How can an antibody grip a surface where positive and negative charges sit side by side? The target, a cation transport ATPase from Halobacteroides halobius (possibly just one domain of it), poses this problem at a site built from helices, loops and a short piece of strand. Lysines and an arginine mingle there with acidic residues, so a charge that suits one neighbour may repel the next.

The structures here are predicted, and every verdict on binding is computed from them rather than measured.

Target: MINSCLGGVKLETANFKVKGITSPQAKSSIESALNKLEGVSQAKFNLKQERQGQVNVKFDKQKTKLKDLKTEVRATGYEVS

Starting antibody Fv: VH: EVKLVESGGGLVAPGGSLKLSCAASGFTVSNQDLSWVRQTPEKRLEWVAYIGGNGDETYYPDTVKGRFTISRDNAKNTLYLQMSSLKSEDTAIYYCIRINLNSSYWGQGTTLTVSS VL: DVLMTQTPLSLPVSLGDQASISCRSSQTIDLDDDDSDFEWYLQKPGQSPKLLIYRVSNRYSGVPDRFSGSGSGTDFTLKISRVEAEDLGVYYCFQSSKDTATFGGGTKLEIK

Predicted complex (target, then binder):
């Protein structure tokens, strides 16, 4: 949880789990899908044991919302809780 | 190139049933938040059904709850609205909508007329 | 149930005028809630509604900078700094939450 004001933009950080990882391209697919979105400044995916991973995303709540970020990850073919 | 094309509207007697279809292209309907919105002859816009991207949760306003059912067929990339026990106040243009990612995609609409 | 009340219902203007449309909700709309949103739409005759403003104040792609949205809580405003002929039509505010969504009753922007 970090309130960062670099460049005059207030960013929020969210973390959420991703399940159903069956593709070696999951990291690139998820990060690419999120980083193209307006209001997302950084999205990183880290694979964990048990074919699960964690997304860490910094974003501007005035531009987008966490529900939409999760929907975008689901659209790449994975489960998000 | 997101496109939504509604079909299946027509003239139905009160108490009748009708199923609307919405063919999607440019995105896959699976795991998307999708809605049906109608516009009455008086130009009011009313949300009538929602299906969510997380586990296909559905929501309806009280005016149609129990009478309307939203569903999707991922293999056909198509959203549906099954309507039953139709009333004259259900007369409207029905739009299929994707509202997410700071965008809003509406189809052209399909018209339902409920009249004796 | 969230009621969305737009005023005025009809707004006659001359081209070049500033226009201001108000939308009030019966419940607080808080963008910090993951499921909450507020938008403005324009519907021109014979067309489906089109998004103008998302998340209260952001212009959708291709929307001219003469459109601005503002507000918080229960009070929201759409302003058009200089009305052009292409701006005429019916404007709707819209709120969404987890399990409900509501349009305002509409404001018709028309020539005097």
């Amino acid at each position: 949880m970090i309130n960062s004001c670099l460049g005059g933009v207030k960013l929020e950080t969210a973390n959420f789990k991703v399940k159903g990882i069956t593709s070696p391209q999951a990291k690139s697919s998820i990060e690419s899908a999120l980083n193209k979105l307006e209001g997302v400044s950084q999205a990183k995916f880290n694979l964990k044991q048990e074919r699960q991973g964690q997304v860490n995303v910094k974003f501007d709540k005035q531009k987008t919302k966490l529900k939409d970020l999760k929907t975008e990850v689901r659209a790449t073919g994975y489960e998000v809780s | 190139e997101v496109k939504l094309v509604e079909s299946g509207g027509g003239l139905v007697a009160p108490g009748g049933s009708l199923k609307l279809s919405c063919a999607a292209s440019g995105f896959t309907v699976s795991n998307q938040d999708l809605s049906w919105v109608r516009q009455t002859p008086e130009k009011r816009l009313e949300w009538v059904a929602y299906i969510g991207g997380n586990g296909d949760e559905t929501y309806y306003p009280d005016t149609v709850k129990g009478r309307f059912t939203i569903s999707r067929d991922n293999a056909k990339n198509t959203l549906y609205l099954q309507m039953s026990s139709l009333k004259s106040e259900d007369t409207a243009i029905y739009y299929c909508i994707r509202i997410n990612l700071n965008s809003s995609y509406w189809g052209q609409g399909t018209t339902l007329t409920v009249s004796s | 149930d969230v009621l969305m009340t737009q005023t005025p219902l009809s707004l006659p203007v001359s081209l070049g005028d500033q226009a201001s449309i108000s939308c009030r909700s019966s419940q607080t709309i808080d963008l910090d809630d993951d499921d909450s949103d507020f938008e403005w739409y324009l519907q021109k005759p014979g067309q489906s509604p089109k998004l103008l403003i998302y998340r209260v104040s952001n212009r959708y792609s291709g929307v001219p900078d003469r459109f601005s949205g503002s507000g918080s809580g229960t009070d929201f405003t759409l302003k058009i700094s200089r009305v052009e002929a292409e701006d005429l039509g019916v404007y709707y505010c819209f709120q969404s939450s987890k399990d409900t969504a509501t349009f305002g009753g509409g404001t018709k922007l028309e020539i005097k």

Numbering is sequential along each chain. Binder residues are marked heavy or light, and all others belong to the target.

At the start, heavy Asp33 forms a salt bridge with Lys67, heavy Leu101 rests against Leu37, Asp68 and Glu72, and heavy Asn31 touches Arg74. The light chain faces the lysine-rich loop from Lys61 to Lys65. Each round mutates the best design so far and is compared with it.

Round 1. How does predicted binding shift, if at all, with heavy N31L + heavy N100R?

Result: It shifts upward, and both mutations are carried forward. In CDR-H1, heavy Asn31 touches only Arg74, whereas leucine lies across Arg74, Gly77, Tyr78 and Glu79 and hydrogen bonds to Arg74 through its backbone. In CDR-H3, heavy Asn100 hardly reaches the target, while the longer arginine rests on Thr71 and forms a salt bridge with Glu72. Heavy Asp33 also gains a salt bridge with Arg74, though light Tyr54 loses its hydrogen bond to Glu38. Broader packing and charge pairing could both help, and this round cannot separate them.

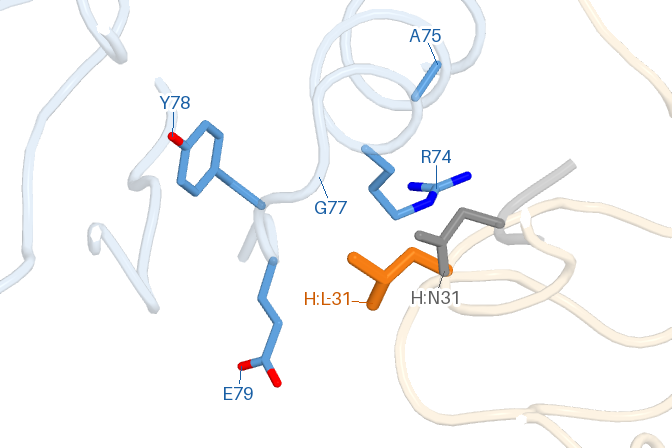
Heavy N31L near Arg74, Gly77, Tyr78 and Glu79, with the old side chain in gray, the new one in orange and target residues in blue. Here and below, any dashes link polar atoms that lie close in one sampled model; the discussion ignores those that don't recur across predictions.

Round 2. Is the heavy N102D + light L31D variant predicted to bind the target worse?

Result: Yes, far worse. Heavy Asn102 has no stable contact at this stage, but aspartate brings a negative charge close to Glu72, which suggests repulsion. In CDR-L1, light Leu31 grazes Lys61 and Gln62, and its replacement only grazes Lys65. Light Asp34 also loses its salt bridge with Lys61. Neither mutation is kept.

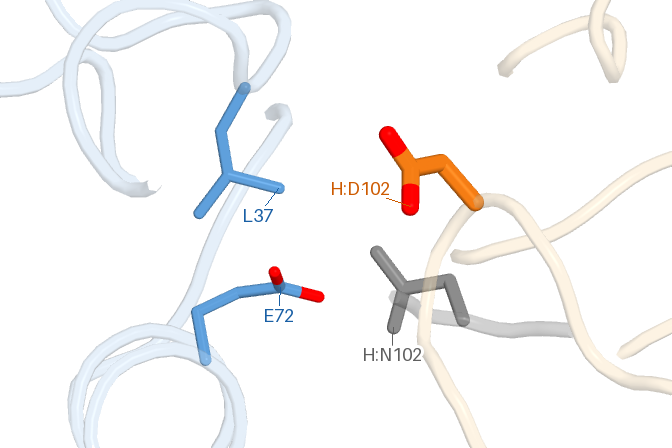
Heavy N102D near Leu37 and Glu72, with the old binder laid onto the new pose.

Round 3. What do heavy Q32N + heavy N102P do to predicted recognition of the target?

Result: Recognition suffers badly in the model, and the pair is dropped. Heavy Gln32 hydrogen bonds to the backbone of Arg74, while heavy Asn102 has no lasting partner. The shorter asparagine may fall short at heavy 32, and proline may constrain CDR-H3, but the variant has no reliable placement on the target against which to check either idea.

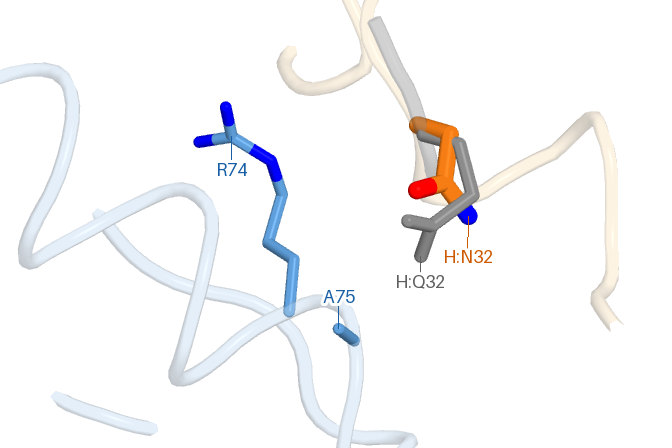
Heavy Q32N with the target's Arg74 and Ala75.

Round 4. Does heavy S104H + light N58V weaken or strengthen the predicted association?

Result: It strengthens it, and both mutations join the best design so far. Heavy 104 makes no consistent contact as serine or histidine. In CDR-L2, light Asn58 hydrogen bonds to Lys63 and the backbone of Gln62, whereas valine packs against Glu38 and Lys63, whose side chains offer nonpolar stems beneath their charged tips.

Other contacts move too. Heavy Asn102 now hydrogen bonds to Glu72 and the backbone of Ala33 and leans on Lys36, while heavy Gln32 and heavy Arg100 reach Ala75. Light Asp34 gives up its salt bridge with Lys61. The gain may come from this wider resettling, and neither mutation can claim it alone.

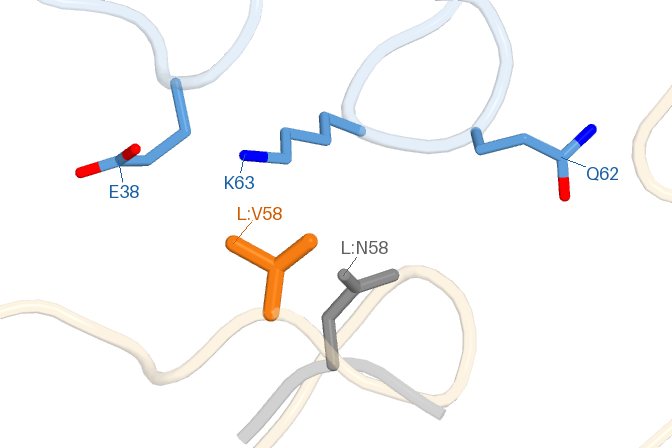
Light N58V with the target's Glu38, Gln62 and Lys63.

Round 5. Where does heavy N102W + light R55T land in predicted binding, relative to the best design so far?

Result: Far below it. Tryptophan still touches Lys36 and Glu72 but makes none of heavy Asn102's hydrogen bonds. Light Arg55 stretches along Lys63, Thr64 and Lys65 and bonds to the backbone of Lys61, whereas the short threonine reaches only Lys63. Removing a positive charge beside Lys65 sounds helpful, but the lost contacts probably outweigh it. Both mutations are discarded.

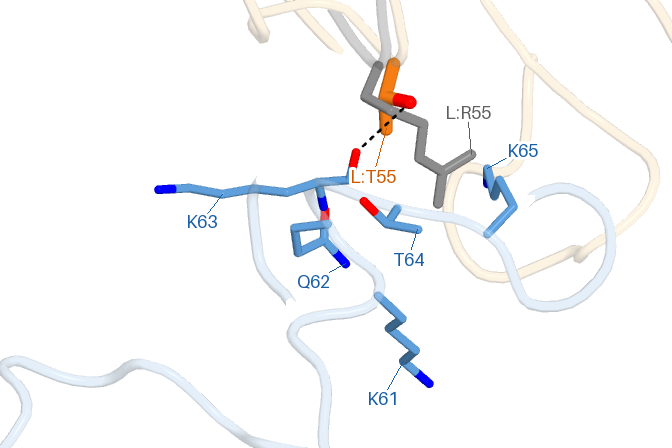
Light R55T beside the target loop from Lys61 to Lys65.

Round 6. With heavy N102G + light V58N, which way does predicted binding move, if at all?

Result: It moves downward, so neither is kept. Glycine has no side chain to replace heavy Asn102's links to Ala33 and Glu72, and it merely brushes Asp68. Returning light 58 to asparagine restores the bond to the backbone of Gln62 but gives up valine's contact with Glu38. Either loss could account for the decline.

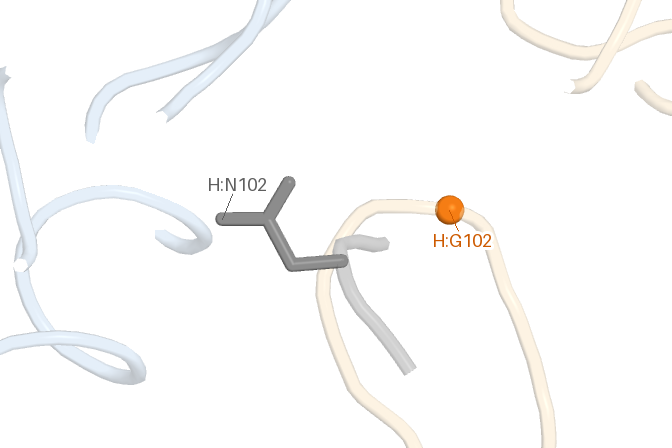
Heavy N102G, with the old binder laid onto the new pose and no target residue near enough to draw.

Round 7. Is heavy G53D + heavy N102D expected to bind worse?

Result: Yes, much worse, and the pair is set aside. Heavy Gly53 in CDR-H2 sits at the edge of Arg74, so an acid might seem a natural partner. At heavy 102, though, aspartate replaces an amide bonded to Glu72 with a group likely to repel it. The model settles on no trustworthy pose, so the cause stays uncertain.

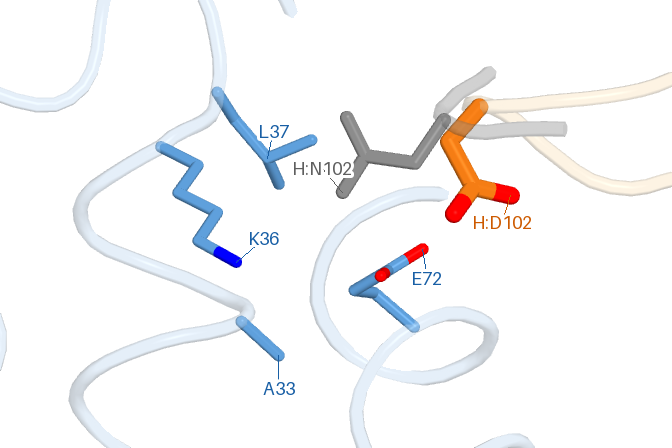
Heavy N102D with the target's Ala33, Lys36, Leu37 and Glu72.

Round 8. How do light L31I + light Y54M affect modelled recognition?

Result: Predicted recognition suffers greatly, and both are rejected. Light Leu31 rests on Gln62, but isoleucine, branched nearer the backbone, only skims Lys65. Light Tyr54, a framework residue, lightly touches Glu38 and Lys63, and methionine holds no contact. These local losses seem small for such a fall. However, the unmutated heavy Asn102 also loses its hydrogen bonds, suggesting that light chain changes can unsettle the heavy chain's fit.

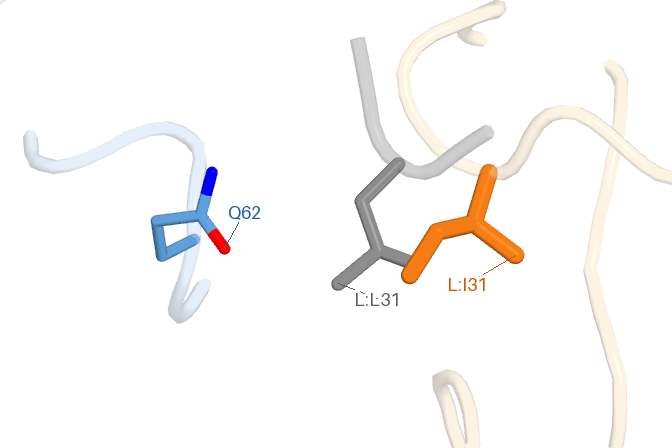
Light L31I with the target's Gln62.

Round 9. Does heavy L101Y + heavy N102D strengthen or weaken the computed association?

Result: It weakens it sharply, and neither is retained. Tyrosine keeps heavy Leu101's contacts with Leu37 and Asp68, adds Thr71 and hydrogen bonds to Glu72. But aspartate at heavy 102 loses asparagine's hold on the target, and heavy Arg100 stops packing against Thr71 and Glu72. One residue's gains appear to be outweighed by its neighbours' losses.

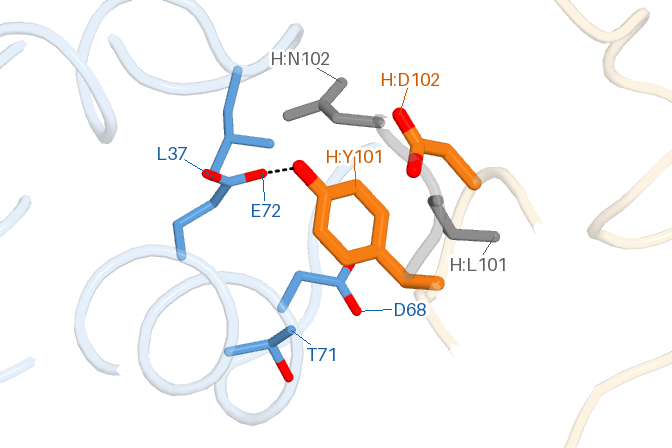
Heavy L101Y + heavy N102D near Leu37, Asp68, Thr71 and Glu72, with the old binder laid onto the new pose.

Round 10. Where do the predictions place heavy L31F + heavy N102R against the best design so far?

Result: Below it, so the pair goes no further. Phenylalanine covers heavy Leu31's patch and extends to Glu79, but lacks the backbone bond to Arg74, and heavy Asp33 loses its salt bridge there. Arginine at heavy 102 lies against Lys36, Leu37 and Glu72 and keeps a backbone bond to Glu72. It forms no salt bridge, however, and asparagine's side chain bonds are gone.

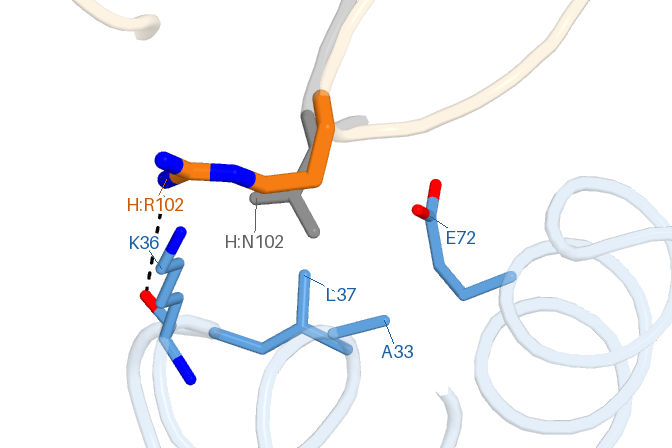
Heavy N102R with the target's Ala33, Lys36, Leu37 and Glu72.

Round 11. What shift in predicted binding, if any, follows heavy N102E + light Y54F?

Result: A steep downward one, and both are dropped. Glutamate keeps none of heavy Asn102's contacts, consistent with an acid being unwelcome near Glu72. Removing the hydroxyl from light Tyr54 ends a faint contact with Glu38 and leaves one with Lys63. Heavy 102 is the likelier cause, though it is not tested alone.

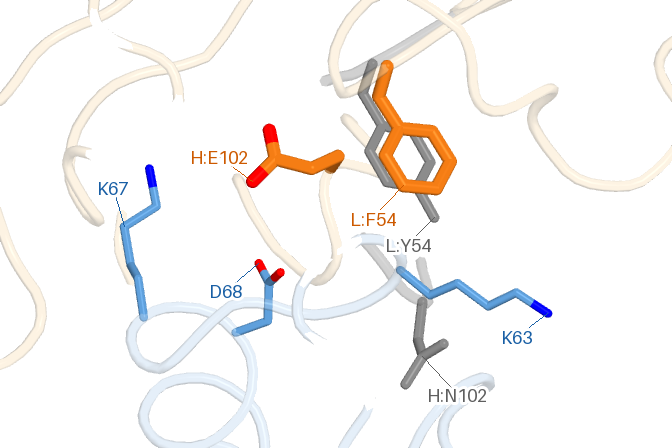
Heavy N102E + light Y54F with Lys63, Lys67 and Asp68 drawn, and the old binder laid onto the new pose.

Round 12. Is heavy L101Y + light D34V going to bind worse, according to the model?

Result: Yes, far worse, and neither stays. Heavy Leu101 packs against Leu37 and Asp68, where tyrosine adds bulk. Light Asp34 hydrogen bonds to the backbone of Leu66 and Lys67, which a valine side chain cannot do. That is a plausible cost, but the variant's pose is too uncertain to supply new contacts.

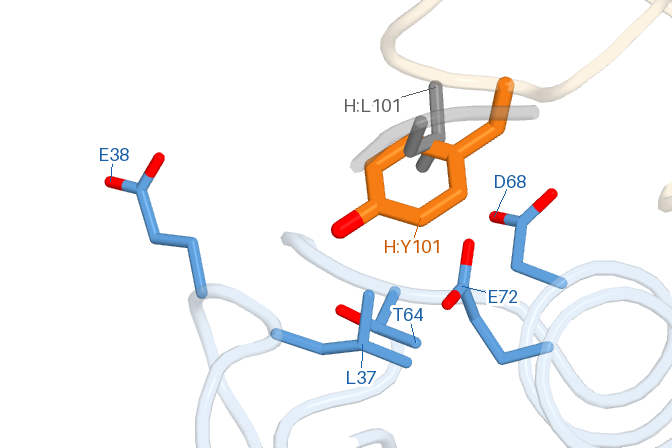
Heavy L101Y with the target's Leu37, Glu38, Thr64, Asp68 and Glu72.

Round 13. What is the effect of heavy N102R + light D34E on predicted recognition?

Result: Recognition suffers in the prediction, and the pair is discarded. Arginine again packs against Lys36, Leu37 and Glu72, now without any of heavy Asn102's hydrogen bonds and with its charge near Lys36. Glutamate keeps light Asp34's charge but loses its bonds to the target backbone, only brushing Lys65 and Leu66. Side chain length seems to matter there.

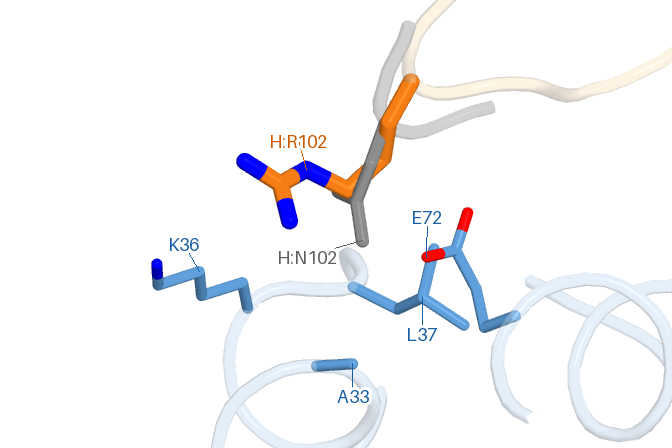
Heavy N102R beside Ala33, Lys36, Leu37 and Glu72 of the target.

Round 14. Is the modelled association weakened or strengthened by heavy I99N + heavy N102P?

Result: It is greatly weakened, so both are rejected. Heavy 99 only grazes Thr71 as either isoleucine or asparagine. Proline touches Leu37 and Glu72 but, with no amide hydrogen to donate, cannot reproduce heavy Asn102's bonding. Heavy Leu101 also slips off Leu37, hinting at a reshaped CDR-H3.

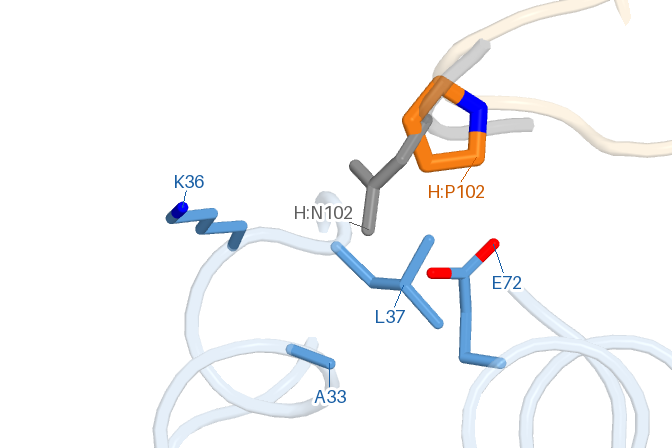
Heavy N102P with the target's Ala33, Lys36, Leu37 and Glu72.

Round 15. Where does heavy L31F + heavy R100L land against the best design so far in predicted binding?

Result: On par, so the existing design stays. Phenylalanine again adds Glu79 to heavy Leu31's contacts, while the backbone bond and heavy Asp33's salt bridge to Arg74 disappear. Leucine at heavy 100 covers Thr71, Glu72 and Ala75 as arginine does, without the salt bridge. Packing may therefore matter more than charge here, although the two mutations could offset each other.

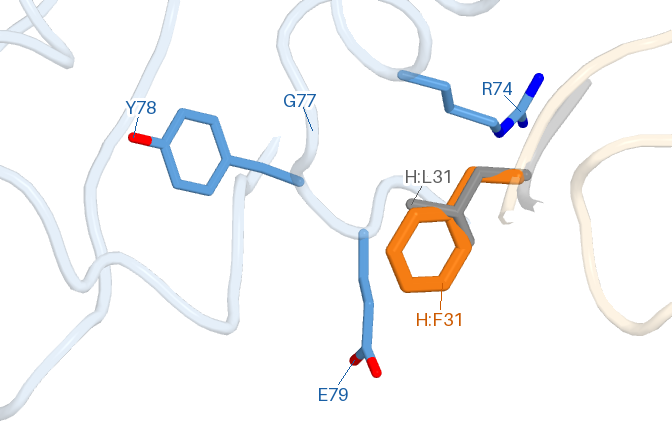
Heavy L31F with the target's Arg74, Gly77, Tyr78 and Glu79.

Round 16. How does predicted binding shift, if at all, with heavy Q32R + light R55Y?

Result: It shifts far downward, and neither is kept. Arginine trades heavy Gln32's contact with Ala75 for a salt bridge with Glu72. Tyrosine preserves light Arg55's packing along Lys63, Thr64 and Lys65, and bonds to Asp68 instead of the backbone of Lys61. These exchanges look reasonable, but heavy Leu31 pulls away from Arg74 and Gly77, which may be the greater cost.

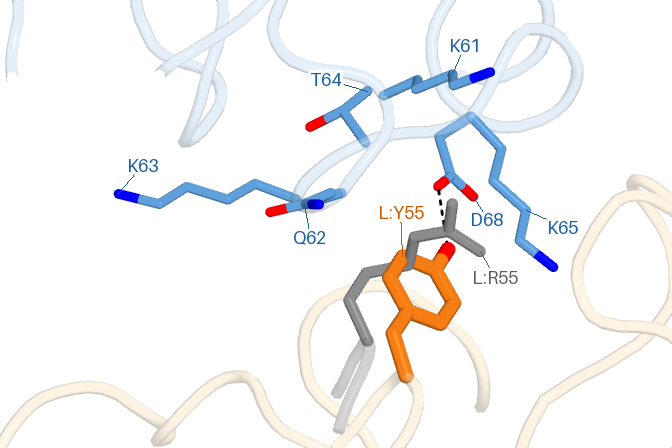
Light R55Y with Asp68 and the target loop from Lys61 to Lys65.

The best design overall comes from round 4 and carries heavy N31L + heavy N100R + heavy S104H + light N58V. It has a confidently modelled interface and is predicted to bind far better than the start.

Final design: VH: EVKLVESGGGLVAPGGSLKLSCAASGFTVSLQDLSWVRQTPEKRLEWVAYIGGNGDETYYPDTVKGRFTISRDNAKNTLYLQMSSLKSEDTAIYYCIRIRLNSHYWGQGTTLTVSS VL: DVLMTQTPLSLPVSLGDQASISCRSSQTIDLDDDDSDFEWYLQKPGQSPKLLIYRVSVRYSGVPDRFSGSGSGTDFTLKISRVEAEDLGVYYCFQSSKDTATFGGGTKLEIK

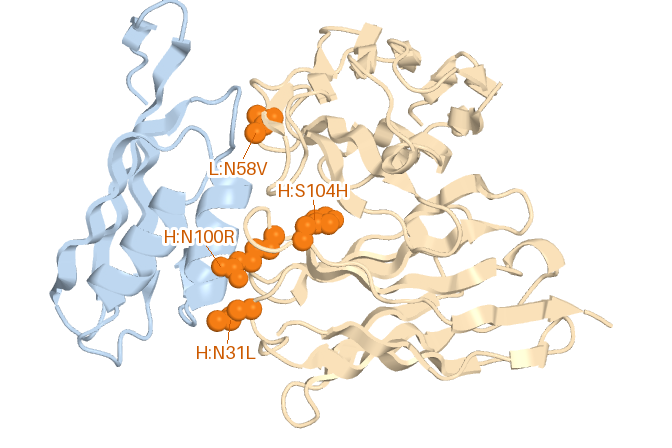
The whole final complex, with the target in pale blue, the binder in pale orange and side chains that differ from the start as orange spheres.

What, then, does this target want? With the caution that every mutation is tested in a pair, the predictions favor a nonpolar side chain at heavy 31, spread over Arg74, Gly77 and Tyr78, with glutamine at heavy 32 against Ala75. Heavy Asp33 holds Thr71 and Arg74, and heavy Tyr50 bonds to Lys67. In CDR-H3, they favor arginine or perhaps leucine at heavy 100, to cover Thr71, Glu72 and Ala75, and leucine at heavy 101 against Leu37 and Asp68. Heavy 102 appears to need asparagine's small, neutral amide between Ala33, Lys36 and Glu72, since every variant replacing it fares worse.

On the light chain, the predictions favor Leu31 against Gln62, the short Asp34 for the backbone of Leu66 and Lys67, Asp37 paired with Lys65, the long Arg55 along the lysine-rich loop, and Val58 against Glu38 and Lys63. They argue against acids, proline or tryptophan at heavy 102, against replacing light Tyr54 just because its contacts look slight, and against adding a salt bridge or a larger ring at the expense of neighbouring packing and hydrogen bonds.